Mutating an antibody against 50S ribosomal protein L29

The target is 50S ribosomal protein L29, with this sequence: MQIKTNELIEILKNSRTHSLERIKALEINLFKYKQLNTKPPQQLTERIAKHKKKIKTIITLEDELKQSNQENWKF

The starting antibody Fv, with its heavy and light chains each numbered sequentially: VH: QVQLVQSGAEVKKPGSSVKVSCKASGGSFIKYNMHWVRQAPGQGLEWMGIINPELDFAYYNQRFKGRVTITADESTSTAYMELSSLRSEDTAVYYCARPVSEDTKSSLASVWGQGTLVTVSS VL: DIVMTQTPLSLSVTPGQPASISCRSSQSLVNDDGNTILHWYLQKPGQSPQLLIYEVSNRFSGVPDRFSGSGSGTDFTLKISRVEAEDVGVYYCMQNVEVPGTFGQGTKLEIK

All structures and binding effects described here are computed predictions, and none has been measured.

1. What does heavy Phe57Ala do to the starting design? Prediction: The mutant comes out ahead and becomes the running best. In CDR-H2, the phenylalanine rests against target Leu8, Trp73 and Phe75, whereas alanine only grazes Ile11, Ser15 and Phe75. A few contacts disappear elsewhere, but the backbones of heavy Leu55 and Asp56 gain hydrogen bonds to target Ser15, and heavy Asn52 meets target Phe75. Removing the ring probably lets the loop settle against the target helix.

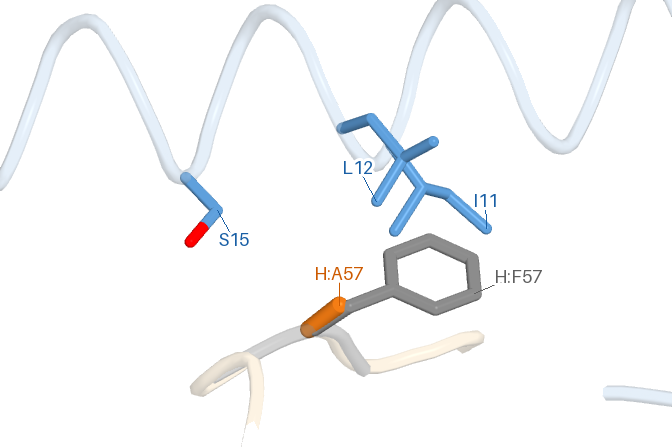
Heavy Phe57Ala, with the old binder laid onto the new pose, shows the old side chain in gray, the new in orange, and target Ile11, Leu12 and Ser15 in blue. These views use one predicted model apiece and draw its polar contacts as dashes; the discussion ignores those that don't recur across predictions.

2. How does heavy Asn33Tyr/Ile51Gly fare together with light Asp33Thr? Prediction: The effect is strongly negative, and the running best stays. In CDR-H1, tyrosine still contacts target Phe75 but lacks the asparagine's hydrogen bond to its backbone. Heavy Gly51 gives up a faint contact with the same residue. Light Thr33 loses the salt bridge to target Lys74, although light Asp32 forms one instead. The missing hydrogen bond is a plausible cause, but any of the three mutations could contribute.

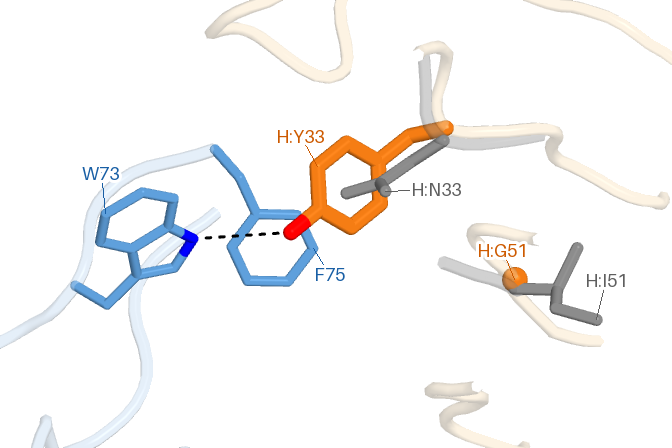
Heavy Asn33Tyr/Ile51Gly near target Trp73 and Phe75, with the old binder laid onto the new pose.

3. What about heavy Ile50Phe/Glu54Lys/Asp56Gly, all in CDR-H2? Prediction: This mutant comes out ahead, and all three mutations are carried forward. Phenylalanine contacts target Met1 and Phe75, as isoleucine does. Heavy position 54 remains peripheral, while Gly56 keeps the backbone hydrogen bond to target Ser15 and drops a contact with target Lys54. Heavy Leu55 and Ala57 now lie against target Phe75, and heavy Tyr59 trades that residue for target Glu7. The loop may fit more snugly, though no single mutation can take the credit.

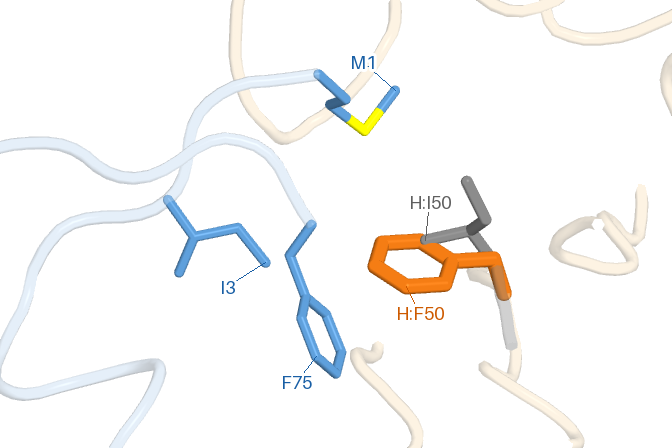
Heavy Ile50Phe beside target Met1, Ile3 and Phe75.

4. What happens with heavy Asn33Arg/Leu55Arg/Ala57Leu? Prediction: It falls far behind the running best. All three original residues engage target Phe75, with heavy Leu55 also reaching target Leu61 and heavy Ala57 reaching target Ile11. The mutant cannot be placed reliably on the target, so its contacts are unknown. Extra bulk and two positive charges may be a poor match for this largely hydrophobic patch.

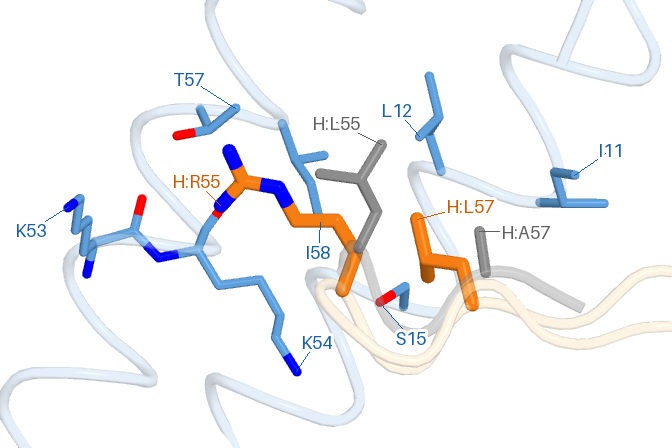
Heavy Leu55Arg/Ala57Leu laid onto the earlier design's pose, near target Ile11, Leu12, Ser15, Lys54 and Ile58.

5. How does heavy Ala57Met do on its own? Prediction: The effect is large and negative, so alanine stays. Its methyl group sits against target Ile11 and Phe75, while methionine leaves the model without a trustworthy binding arrangement. Since both side chains are nonpolar, size is the likelier problem, in keeping with the earlier gain from removing phenylalanine here.

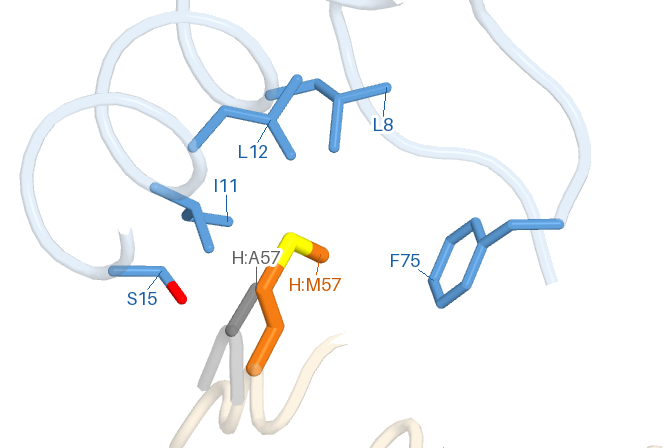
Heavy Ala57Met with target Leu8, Ile11, Leu12, Ser15 and Phe75.

6. What does light Asp32Ser do in CDR-L1? Prediction: The mutant comes out about level with the running best and is not kept. Both residues hydrogen-bond to target Gln2 through their backbone. Serine adds a side-chain hydrogen bond where aspartate simply leans against the glutamine. An extra polar bond often gains little, because both partners must give up water to form it.

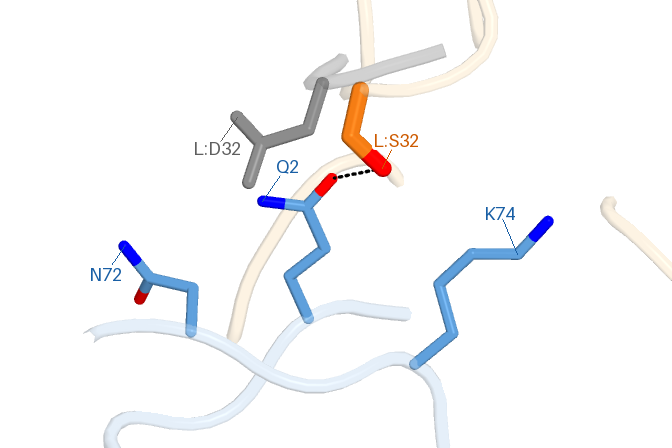
Light Asp32Ser near target Gln2, Asn72 and Lys74.

7. And light Asn96Leu, in CDR-L3? Prediction: It comes out behind, and asparagine remains. Either side chain contacts target Met1, but in the mutant that methionine gains heavy His35 as a neighbor and loses heavy Trp47. Leucine looks like a natural partner for methionine, yet it may reshape the pocket enough to spoil the fit against the tryptophan.

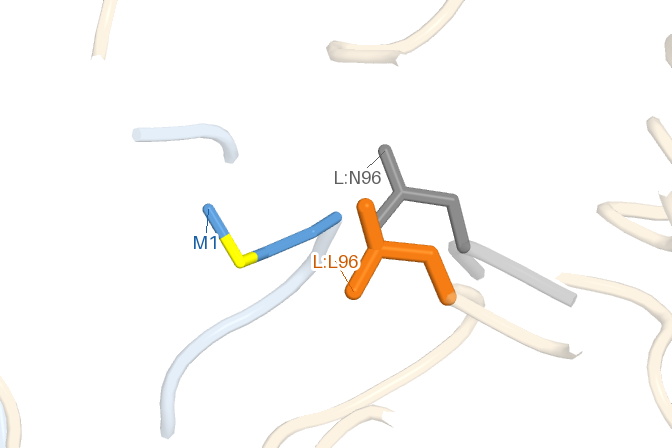
Light Asn96Leu next to target Met1.

8. What comes of heavy His35Val in CDR-H1? Prediction: The effect is roughly neutral, leaving the running best as it is. Histidine only brushes target Met1, and valine makes no lasting contact. Elsewhere, heavy Leu55 picks up target Thr57 while heavy Tyr59 loses its packing against target Glu7. The histidine appears to contribute little to predicted binding.

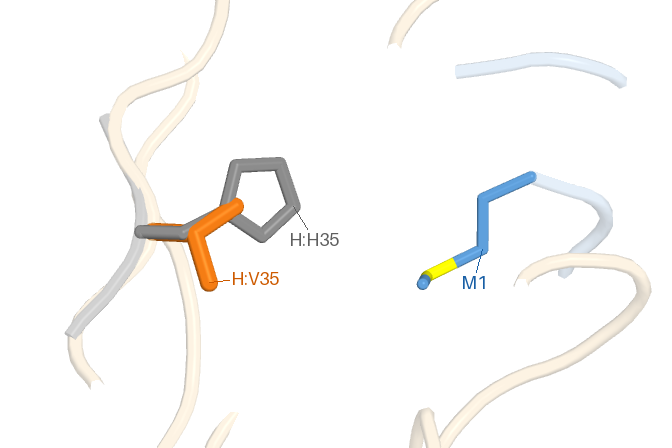
Heavy His35Val with target Met1.

9. How does the design respond to heavy Leu55Trp? Prediction: The mutant lands far behind. Leucine contacts target Leu61 and Phe75. Tryptophan keeps both, retains the backbone hydrogen bond to target Ser15, and also reaches target Leu12, Thr57 and Ile58. Across the interface, light Val99 loses its backbone bond to target Gln2, while light Asp32 gains a bond to target Asn72. These contacts do not readily explain so large a penalty, though the bulky ring may strain the overall fit.

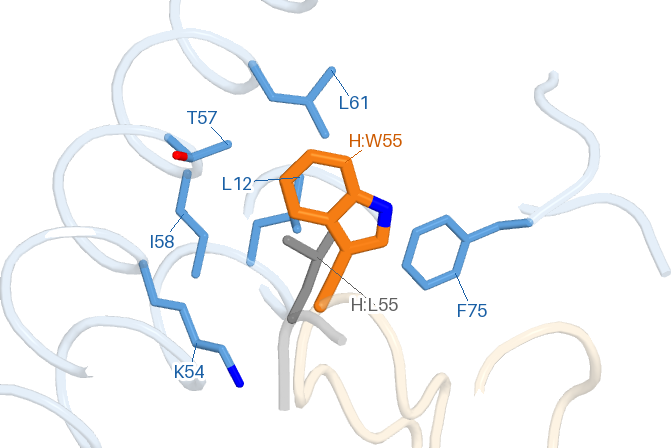
Heavy Leu55Trp among target Leu12, Lys54, Thr57, Ile58, Leu61 and Phe75.

10. What if heavy Asn52Ala/Gly56Leu is combined with light Val99Thr? Prediction: The effect is strongly negative. Heavy Ala52 retains only a trace of the contact with target Phe75, while heavy Leu56 reaches target Lys54 and Thr57. Light Thr99 stays against target Met1 and Ile3, bringing a hydroxyl to nonpolar neighbors, and loses the backbone bond to target Gln2. Hydrogen bonds from heavy Asn33 to target Phe75 and from heavy Leu55 to target Ser15 also vanish. The damage may have several sources, which this mutant cannot separate.

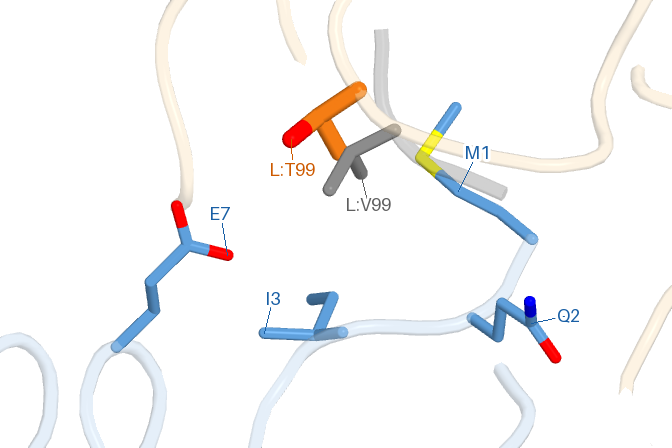
Light Val99Thr beside target Met1, Gln2, Ile3 and Glu7.

11. Where does heavy Leu55Trp/Ala57Gln/Tyr59Arg end up? Prediction: It comes out far behind the running best. The original Tyr59 lies along target Ile3, Glu7 and Ile11 and hydrogen-bonds to the glutamate, while heavy Leu55 and Ala57 flank target Phe75. No dependable pose emerges for the mutant. Since Leu55Trp is already very costly alone, the result says little about arginine at heavy position 59.

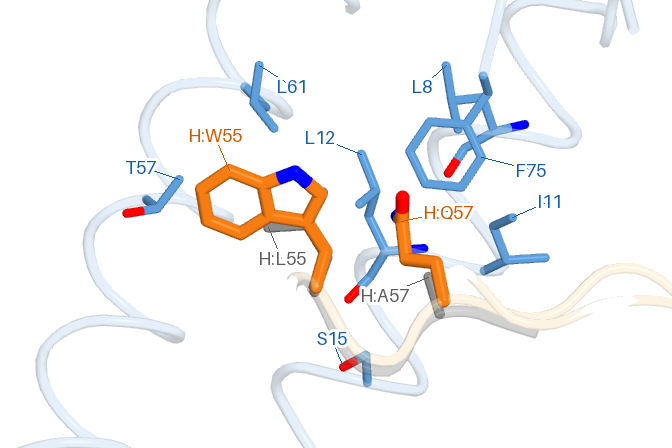
Heavy Leu55Trp/Ala57Gln laid onto the earlier design's pose, near target Ile11, Leu12, Ser15, Leu61 and Phe75.

12. What is the effect of heavy Asn33Asp? Prediction: It is negative by a wide margin, and asparagine stays. The hydrogen bond to the backbone of target Phe75 gives way to a glancing contact, and heavy Leu55 loses target Leu61. Aspartate has nearly the same shape as asparagine, but it is negatively charged and lacks the amide's hydrogen-bond donor. Together with the tyrosine mutant, this suggests that the position needs a precisely placed donor.

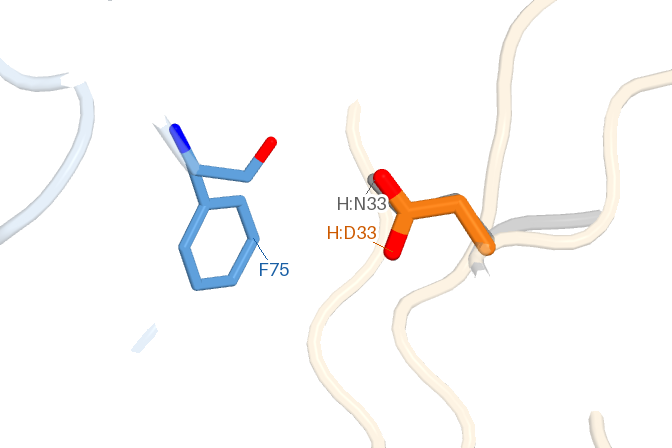
Heavy Asn33Asp next to target Phe75.

13. What does light Gly101Ala do in CDR-L3? Prediction: The two designs come out about even, so glycine is retained. Both residues only skim target Met1. There seems to be room for a methyl group here, but little for it to gain.

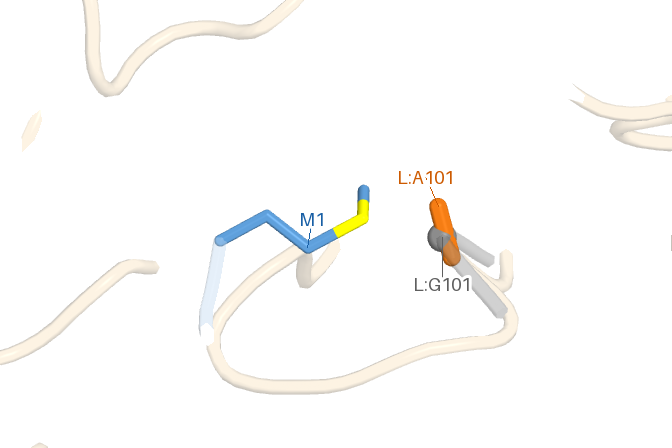
Light Gly101Ala near target Met1.

14. How about light Val97Leu, in the same loop? Prediction: There is no appreciable change, and valine stays. Both residues form a backbone-to-backbone hydrogen bond with target Gln2, which may explain why the side-chain swap matters so little. Light Asp32 loses its contacts with that glutamine at no evident cost.

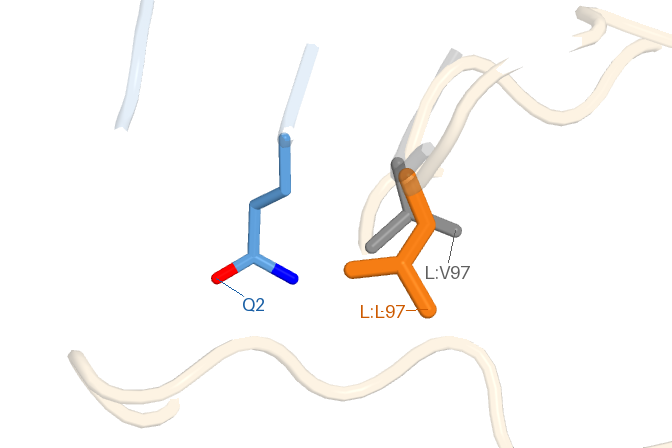
Light Val97Leu beside target Gln2.

15. What follows from heavy Phe50Ile/Pro99Ala with light Val99Leu? Prediction: The mutant finishes far behind. Back at isoleucine, heavy position 50 keeps target Phe75 but loses target Met1. Heavy position 99, in CDR-H3, has no stable target contact either way. Light Leu99 keeps the valine's contacts and adds target Phe75, while heavy Leu55 and Ala57 lose their hold on that ring. A new salt bridge from heavy Asp73 to target Arg47 does not rescue the design. The hydrophobic center seems disturbed, but which mutation is responsible is unclear.

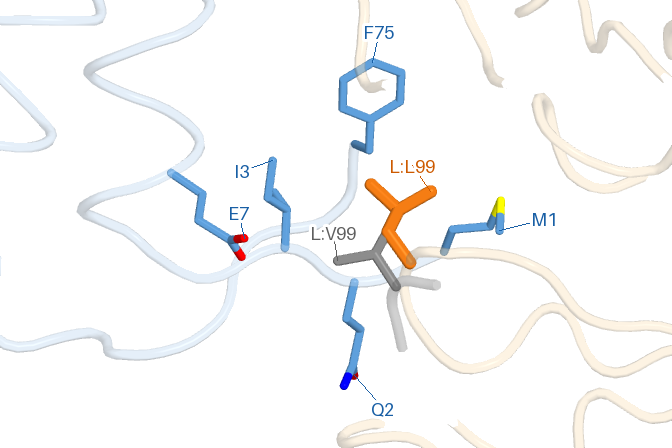
Light Val99Leu with target Met1, Gln2, Ile3, Glu7 and Phe75.

16. What happens with heavy Lys54Gly? Prediction: The effect is about neutral, and the running best keeps its lysine. Both residues make only marginal contact with the target's own Lys54. This suggests that the lysine side chain itself adds little to the gain seen in mutant 3.

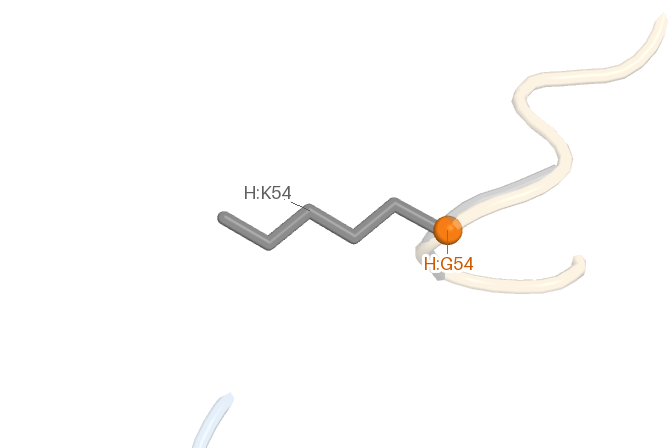
Heavy Lys54Gly, with no target residue close enough to draw.

17. How does light Val99Pro compare? Prediction: It comes out ahead and becomes the running best. Proline preserves the nonpolar contacts with target Met1 and Ile3, but it has no backbone NH, and the hydrogen bond to target Gln2 is lost. The contacts alone do not explain the gain, though proline may stiffen CDR-L3 in a suitable shape. Losing this same bond is therefore unlikely to account by itself for mutants 9 and 10.

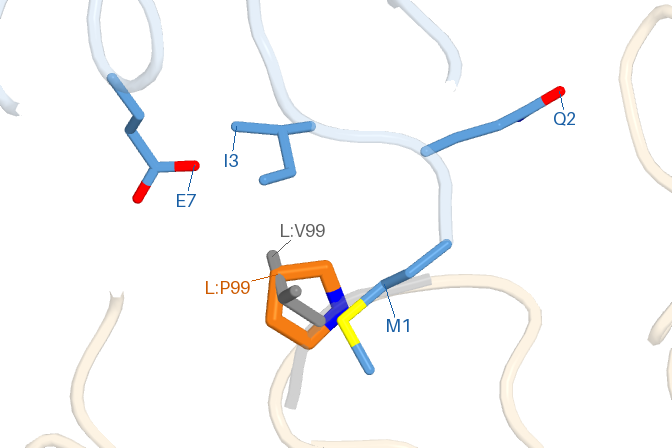
Light Val99Pro beside target Met1, Gln2, Ile3 and Glu7.

18. What does light Asn31Asp do in CDR-L1? Prediction: The mutant roughly ties with the running best and is not adopted. Aspartate keeps the contact with target Gln2 and adds a salt bridge to target Lys74. That lysine already pairs with light Asp33, so a second acidic partner may have little to offer.

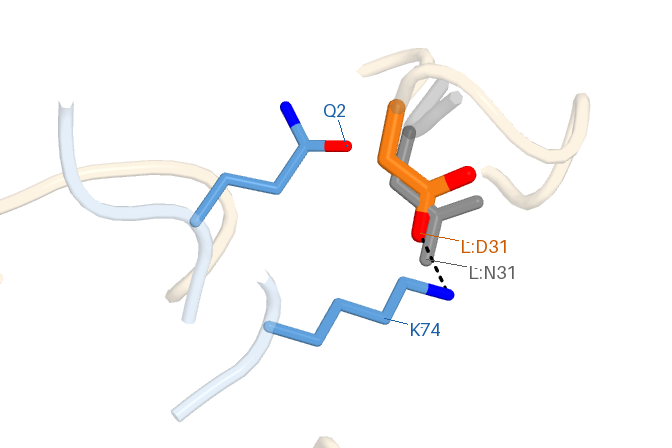
Light Asn31Asp near target Gln2 and Lys74.

The best design overall carries heavy Ile50Phe/Glu54Lys/Asp56Gly/Phe57Ala and light Val99Pro. It comes out far ahead of the start in the prediction, and its interface is modelled with confidence.

Its sequence: VH: QVQLVQSGAEVKKPGSSVKVSCKASGGSFIKYNMHWVRQAPGQGLEWMGFINPKLGAAYYNQRFKGRVTITADESTSTAYMELSSLRSEDTAVYYCARPVSEDTKSSLASVWGQGTLVTVSS VL: DIVMTQTPLSLSVTPGQPASISCRSSQSLVNDDGNTILHWYLQKPGQSPQLLIYEVSNRFSGVPDRFSGSGSGTDFTLKISRVEAEDVGVYYCMQNVEPPGTFGQGTKLEIK

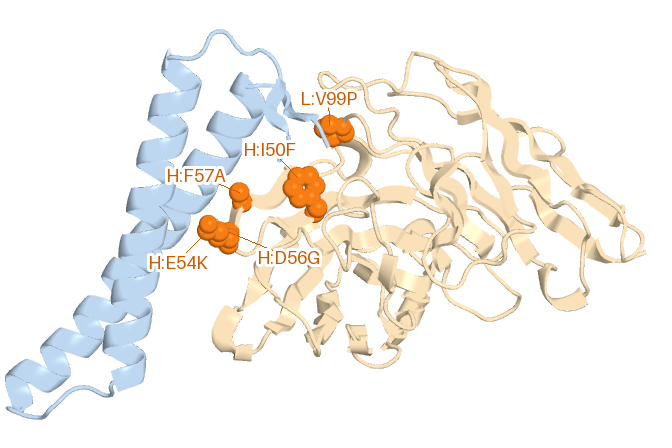
The whole final complex, with the target in pale blue, the binder in pale orange and the side chains that differ from the start as orange spheres.

The predictions favor a binder that holds both ends of the target sequence, Met1 and Ile3 at one end and Phe75 at the other, with closely fitted, mostly nonpolar side chains. Heavy Phe50 spans all three, although its benefit is seen only alongside other mutations. Heavy Trp47, light Asn96 and light Pro99 surround target Met1, with asparagine preferred to leucine at light 96 and proline preferred to valine at light 99. Heavy Asn52 adjoins target Phe75, and heavy 33 does best as asparagine, a neutral amide that bonds to that residue's backbone.

Along the target helices, the models favor a compact CDR-H2: a small alanine at heavy 57, a medium-sized leucine at heavy 55, and backbone hydrogen bonds from heavy 55 and 56 to target Ser15. The best design also retains heavy Tyr59 against target Ile3, Glu7 and Ile11, backbone bonds from light 32 and 97 to target Gln2, and salt bridges from light Asp33 to target Lys74 and from heavy Glu74 to target Lys50. The separate worth of the tyrosine and these bridges is untested.

For predicted binding, the main things to avoid are extra bulk at heavy 55 or 57 and loss of the amide at heavy 33. The single mutations tried at heavy 35 and 54 and at light 31, 32, 97 and 101 make little difference. Added contacts alone are a poor guide here, and the fit around target Met1, Ser15 and Phe75 appears to matter more.